# Side-chain swaps in a minibinder against a protein adenylyltransferase

The target, a protein adenylyltransferase or one domain of it: MLTKKEIINLLKKELPYLKAIFGVKRIGLFGSFSKGIQREDSDVDIIVEFEKPIGLKFVELADYIENLLGRKIDILTPAGIKTIRIRKVAEDIEKSIIYV

The starting design, an 85-residue minibinder: QKYSKEEERIRRNKEIIARFIFRKLRKAEKSKDKKEALRIINIAINFLEDIIETIERGGDDIAKEILKFLRELLKEVKRILDELQ

Predicted complex (target, then binder):
């Protein structure tokens, strides 16, 4: 089963490429994998922060990470979390964030 | 006629966006826990909002067709969220 440690290691190894090609400032996990309660079919919840807007590359980054991890992902930004309409959902996400 | 590289990139990005959104919508539909369904739908909404924001702030002129697609899709997902409430 894919683990938090394995995901973190993969992202750490890729980080120079993610920074250079996609303009990533920081990347991390939230949700079930960050909490260690993931199941075999759990999506990987990714949080990503950028130095500046990257346009369509955001969508391409999401696809890239999904292929890198070999598993379905969700992806958000810190700014996106602030716009979450249900406050409890936003708070739960923020508490679970682990940056690589 | 052949698509330009830019038109093909837009088409591929629309396909990726649709795949992410429909996957979340189907997962929410199958969920028997209302709190989980709401969580899933909110994540889908914020994925769309993040894309819209980064395109608008980045000033990519060729992304106007994508913005229309994104806004229409966002409106539909928000309607589903309201129906769950």
């Amino acid at each position: 089963m894919l683990t938090k440690k394995e995901i973190i290691n993969l992202l750490k190894k890729e980080l120079p490429y993610l920074k250079a090609i996609f303009g990533v400032k920081r990347i991390g996990l939230f949700g079930s994998f960050s909490k260690g309660i993931q199941r075999e079919d759990s999506d990987v919840d990714i949080i990503v922060e950028f130095e500046k807007p990257i346009g369509l590359k955001f969508v391409e980054l999401a696809d890239y990470i999904e292929n890198l991890l070999g598993r379905k992902i969700d992806i958000l930004t810190p700014a996106g979390i602030k716009t979450i309409r249900i406050r409890k959902v936003a708070e739960d996400i923020e508490k679970s964030i682990i940056y690589v | 006629q052949k698509y330009s590289k830019e038109e093909e990139r837009i088409r591929r990005n629309k396909e990726i966006i649709a795949r992410f959104i429909f996957r979340k919508l189907r997962k929410a539909e199958k969920s028997k826990d209302k709190k989980e369904a709401l969580r899933i739908i909110n994540i889908a909404i914020n994925f769309l909002e993040d894309i819209i924001e980064t395109i608008e702030r980045g000033g990519d002129d060729i992304a106007k067709e994508i913005l229309k697609f994104l806004r229409e899709l966002l409106k539909e997902v928000k309607r589903i969220l309201d129906e769950l409430q």

## The site

Binder helices 1 and 2 lie across a hydrophobic target patch that includes L56, F58, V59, I73 and I75. Around it are the target's acidic D43, D45, E60, D63, E66 and D74, and a loop bearing R85. Structures and outcomes are computed, so every statement about binding is a prediction from a model. Each variant is compared with its parent, the best design so far, and swaps always name binder residues.

## Helices 1 and 2 over the central patch

R19->Y is predicted to bind far worse. In helix 1, the arginine forms salt bridges with target D63 and E66, whereas tyrosine only packs against and hydrogen-bonds to E66. A neutral ring is probably a poor substitute for positive charge here.

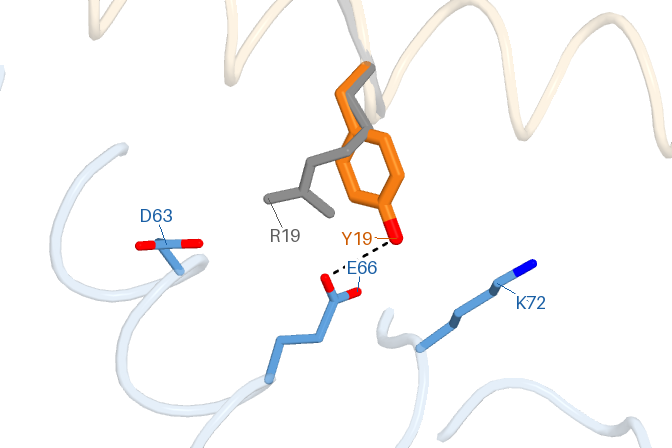
R19->Y beside target D63, E66 and K72, with the old side chain gray, the new one orange and target residues blue. Throughout, dashed lines are the polar contacts of just the one model drawn; the description keeps to bonds found in a majority of the models.

I51->V, in helix 2, is expected to hurt badly. Valine still meets target F58 and V59, though binder T54 loses its hydrogen bond to the target I54 backbone. Looser packing is possible, but the contacts hardly explain so large a drop.

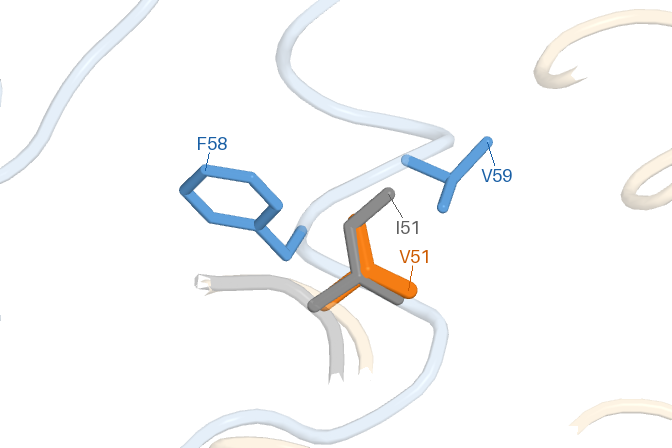
I51->V with target F58 and V59.

For I16->V + E49->R + D50->N + E53->M, predicted binding is much worse. V16 no longer reaches target D63, and N50 keeps a hydrogen bond to target T77 but loses the one to its backbone. R49 gains a hydrogen bond to target T83, while position 53 stays out of contact. No single swap can be blamed.

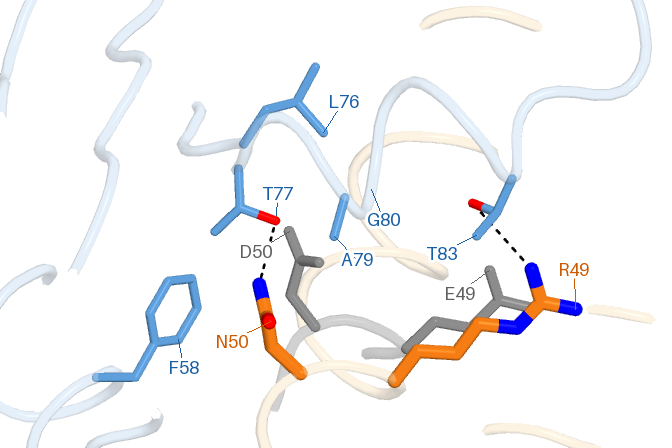
D50->N and E49->R near target F58, T77 and T83.

R9->Y + N13->A + F20->M + I51->V is also predicted to bind far worse, and the model cannot place it reliably. In the parent, these positions engage target L56, F58, V59, E60, A62 and I73, so much of the interface changes at once.

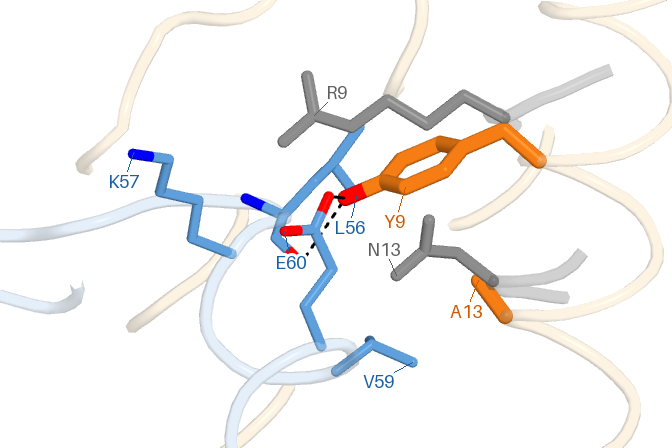
R9->Y and N13->A near target L56, V59 and E60.

R9->G alone is expected to hurt severely. Glycine gives up the salt bridge to target E60, and binder N13 loses its hydrogen bond to the same residue. Binder R12 picks up target D63, apparently without compensating. Glycine may also loosen helix 1.

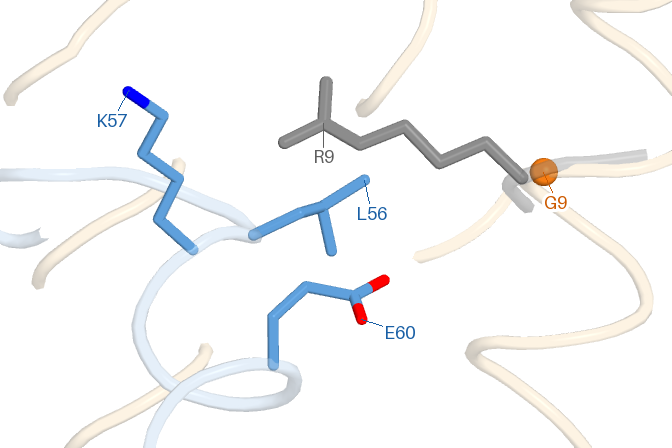
R9->G near target L56, K57 and E60.

With F20->L, the design is predicted to bind much worse. Phenylalanine rests on target A62 and I73, which leucine only grazes. Further along helix 1, R9 loses target E60 and N13 loses target L56 and V59, suggesting that the ring helps seat the whole helix.

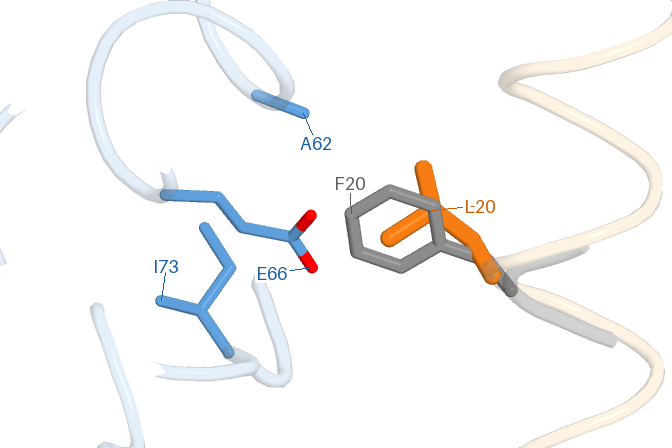
F20->L with target A62, E66 and I73.

R19->H is expected to hurt. Histidine hydrogen-bonds to target K72 in place of the salt bridges to target D63 and E66, although binder R12 and R23 find new acidic partners. Being mostly uncharged, it probably shares tyrosine's shortcoming.

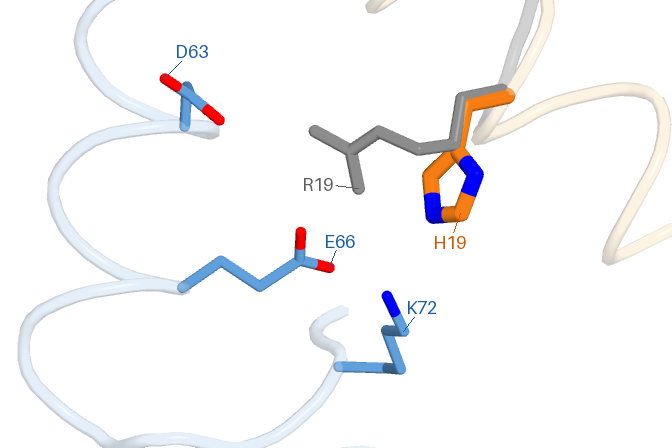
R19->H beside target D63, E66 and K72.

## The flanks at target R85, D74 and L56

K78->E, in helix 3, is predicted to bind better. Lysine only brushes the like-charged target R85, whereas glutamate packs against it and forms a salt bridge. Binder E49 also pairs with R85, and binder N42 hydrogen-bonds to its backbone. Complementary charge plausibly draws this loop in, and the variant becomes the parent.

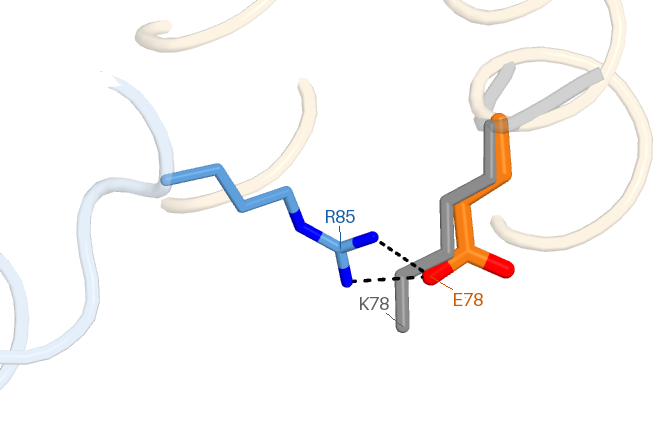
K78->E beside target R85.

I43->K leaves predicted binding about the same. This helix 2 position packs against target D74, and lysine adds salt bridges to target D45 and D74. Binder R39 loses its own bridge to D45, however, so the gain may amount to an exchange. The swap is not kept.

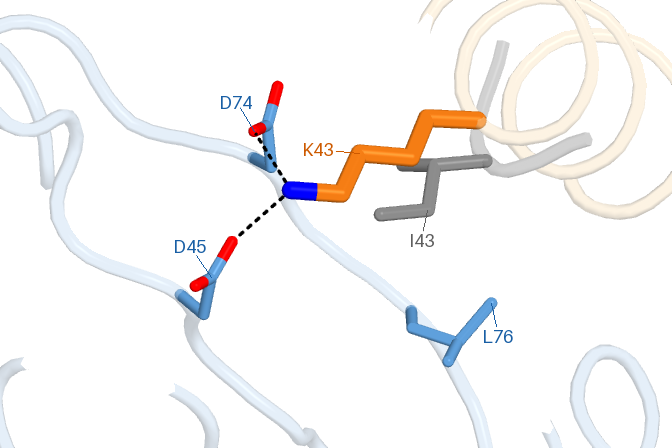
I43->K with target D45, D74 and L76.

I45->V is expected to hurt. Isoleucine has only a glancing contact with target R85, and valine has no stable target partner. That small loss explains little; the swap may instead disturb packing within the binder.

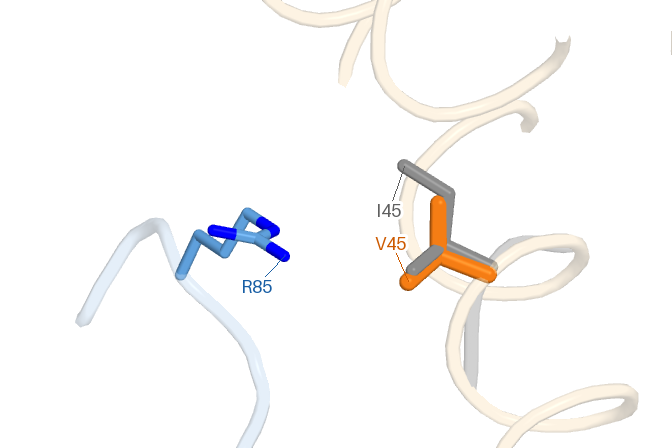
I45->V near target R85.

A63->G is expected to help, and is carried forward. Alanine in helix 3 has no lasting target contact, and glycine merely skims target L56. The clearer change is at binder loop residue D60, which now packs against target G55 and hydrogen-bonds to the target L56 backbone. Removing the methyl group may let the loop settle closer.

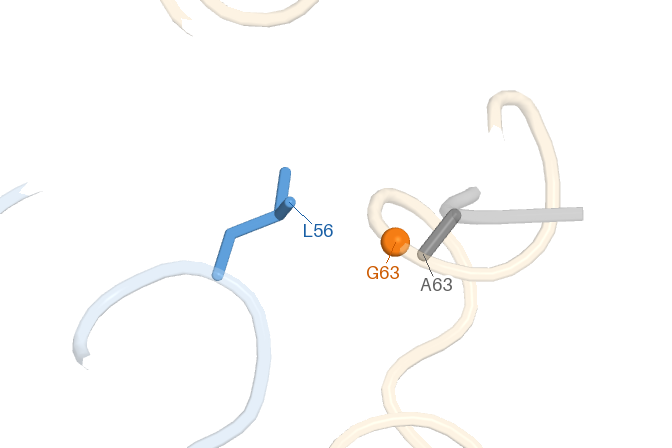
A63->G near target L56.

## The helix 2 face and its neighbours

F20->W + F47->A + D50->F + I55->L is predicted to bind far worse, with no dependable docked structure. The swaps remove the ring lying on target F58 and I75, replace the hydrogen-bonding partner of target T77 and enlarge the ring at position 20. Any of these could disrupt the fit.

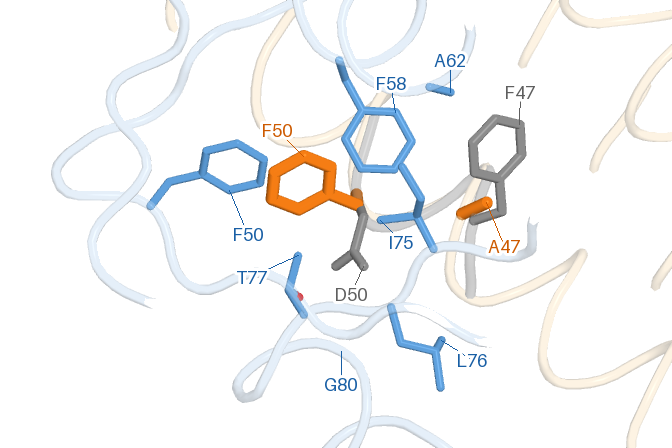
D50->F and F47->A near target F58, I75 and T77.

Predicted binding is worse for L38->S + I43->L + N46->H + G63->D. S38 loses target I86, and L43 scarcely reaches target D74. H46 keeps the hydrogen bond to target T83 but loses that to the target G80 backbone, while binder D60 comes off target G55. The cost may be spread across these changes.

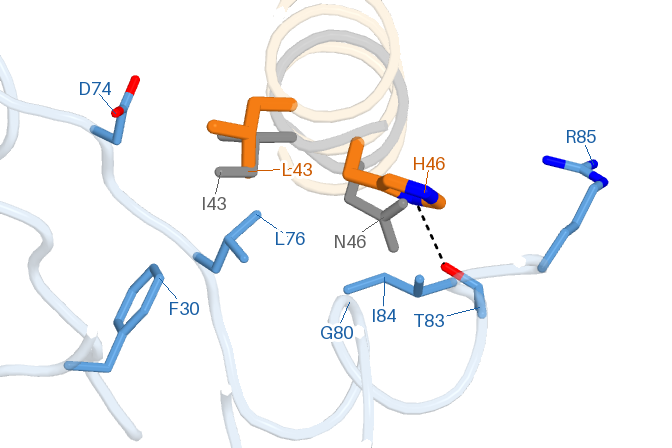
N46->H and I43->L near target D74, G80, T83 and I84.

I43->K, tried on the current parent, is again expected to make little difference. Lysine pairs with target D45 and D74, but binder N46 loses its hydrogen bonds to target G80 and T83, perhaps cancelling the benefit.

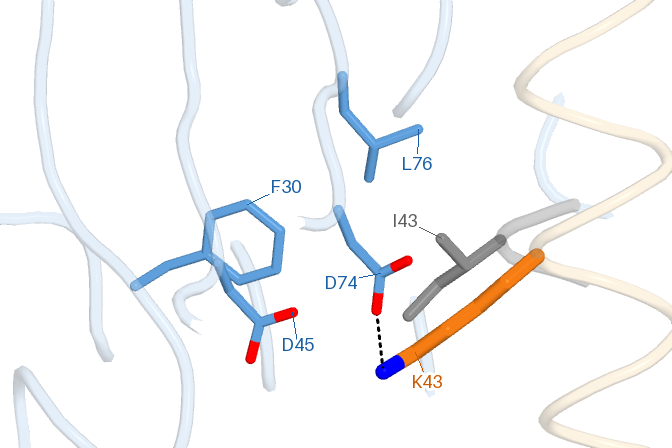
I43->K with target F30, D45, D74 and L76.

I43->K + E49->K + I51->V + I66->V is predicted to bind about as well as the parent, which stays in place. K43 makes the same salt bridges, K49 gives up target R85, and the valines retain their contacts, V51 with target F58 and V59 and V66 with target L56. The earlier penalty for I51->V thus seems to depend on context.

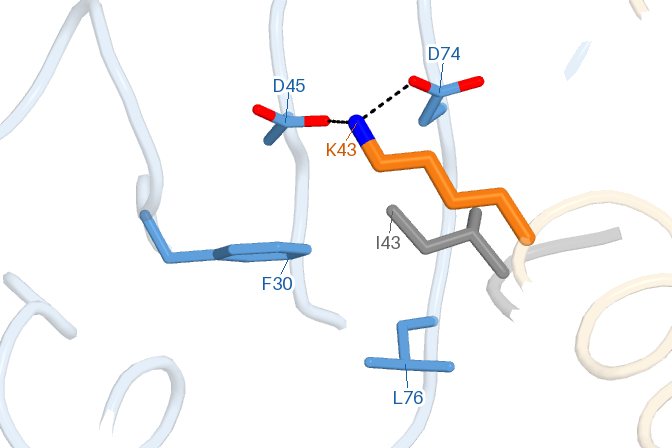
I43->K, from the combined variant, with target D45 and D74.

T54->Q is expected neither to help nor to hurt appreciably. Like threonine, glutamine hydrogen-bonds to the target backbone at I54 and G55, and its longer side chain also reaches target F50, P53 and F58. The wider contact brings no clear gain, and the parent is unchanged.

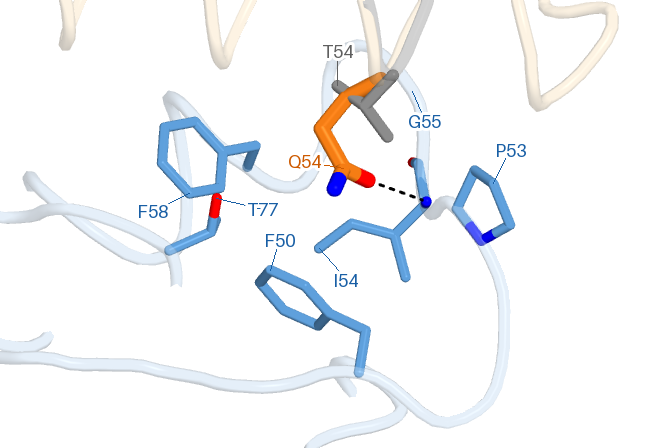
T54->Q among target F50, P53, I54, G55 and F58.

F20->R is predicted to bind worse. Arginine forms salt bridges with target D63 and E66 and hydrogen-bonds to the backbone of target A62 and I73, but packing on I73 is lost, as is binder R19's bridge to E66. As with leucine, the result suggests that the aromatic ring is hard to replace.

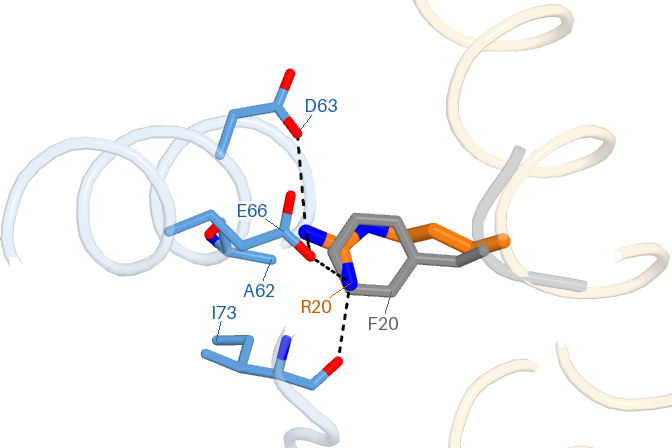
F20->R with target A62, D63, E66 and I73.

K35->D + R39->Y + N46->A + T54->Q is predicted to bind better and is adopted. Y39 gives up the salt bridge to target D45 and packs on target I93 as well as V89. A46 trades hydrogen bonds for contact with target L76, keeping target I84, and binder I43 now reaches target F30. Q54 repeats its wider contacts, and position 35 remains away from the target. Better hydrophobic packing is a plausible cause, but only T54->Q was tried alone, to no clear effect, so the credit belongs to the set.

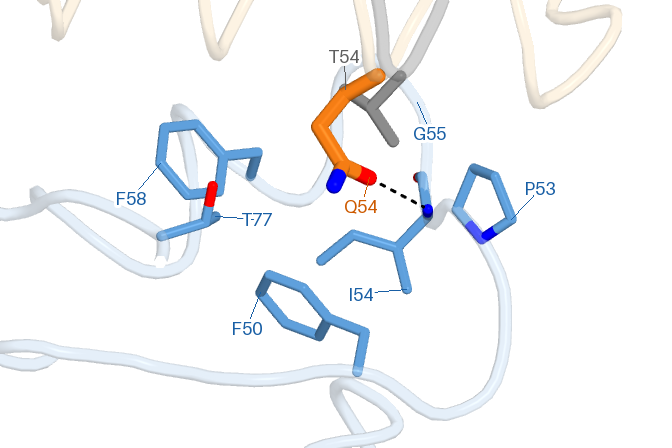
T54->Q, from the combined variant, among target F50, P53, G55 and F58.

## What the target asks of a binder

The best design carries K35->D + R39->Y + N46->A + T54->Q + A63->G + K78->E and is predicted to bind far better than the start, with a confidently modelled interface.

Its sequence: QKYSKEEERIRRNKEIIARFIFRKLRKAEKSKDKDEALYIINIAIAFLEDIIEQIERGGDDIGKEILKFLRELLKEVERILDELQ

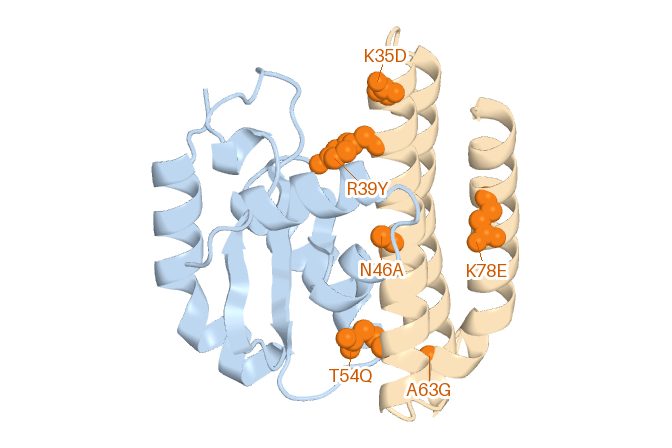
The final complex, with the target pale blue, the binder pale orange and side chains that differ from the start as orange spheres.

Along binder helix 1, the predictions favor arginine at position 9 facing target E60, arginine at 19 facing target D63 and E66, and phenylalanine at 20 on target A62 and I73. In helix 2, F47 and I51 cover the patch around target F58, while D50 hydrogen-bonds to target T77. F47 and D50 were changed only in combinations, so their individual importance is less certain.

At the edges, the predictions favor glycine at binder position 63, isoleucine over valine at 45, and Y39 and A46, as part of their set, against the target's L76, I84, V89 and I93. They also prefer glutamate to lysine at binder position 78, near target R85, although that salt bridge is not a steady contact in the final model.

The swaps to avoid are those that remove the positive charge at 9 or 19, replace the ring at 20, or alter several central residues together. Valine at 51 is a risk that depends on its surroundings. Extra contacts alone are not enough, since neither K43 nor Q54 is predicted to improve binding by itself.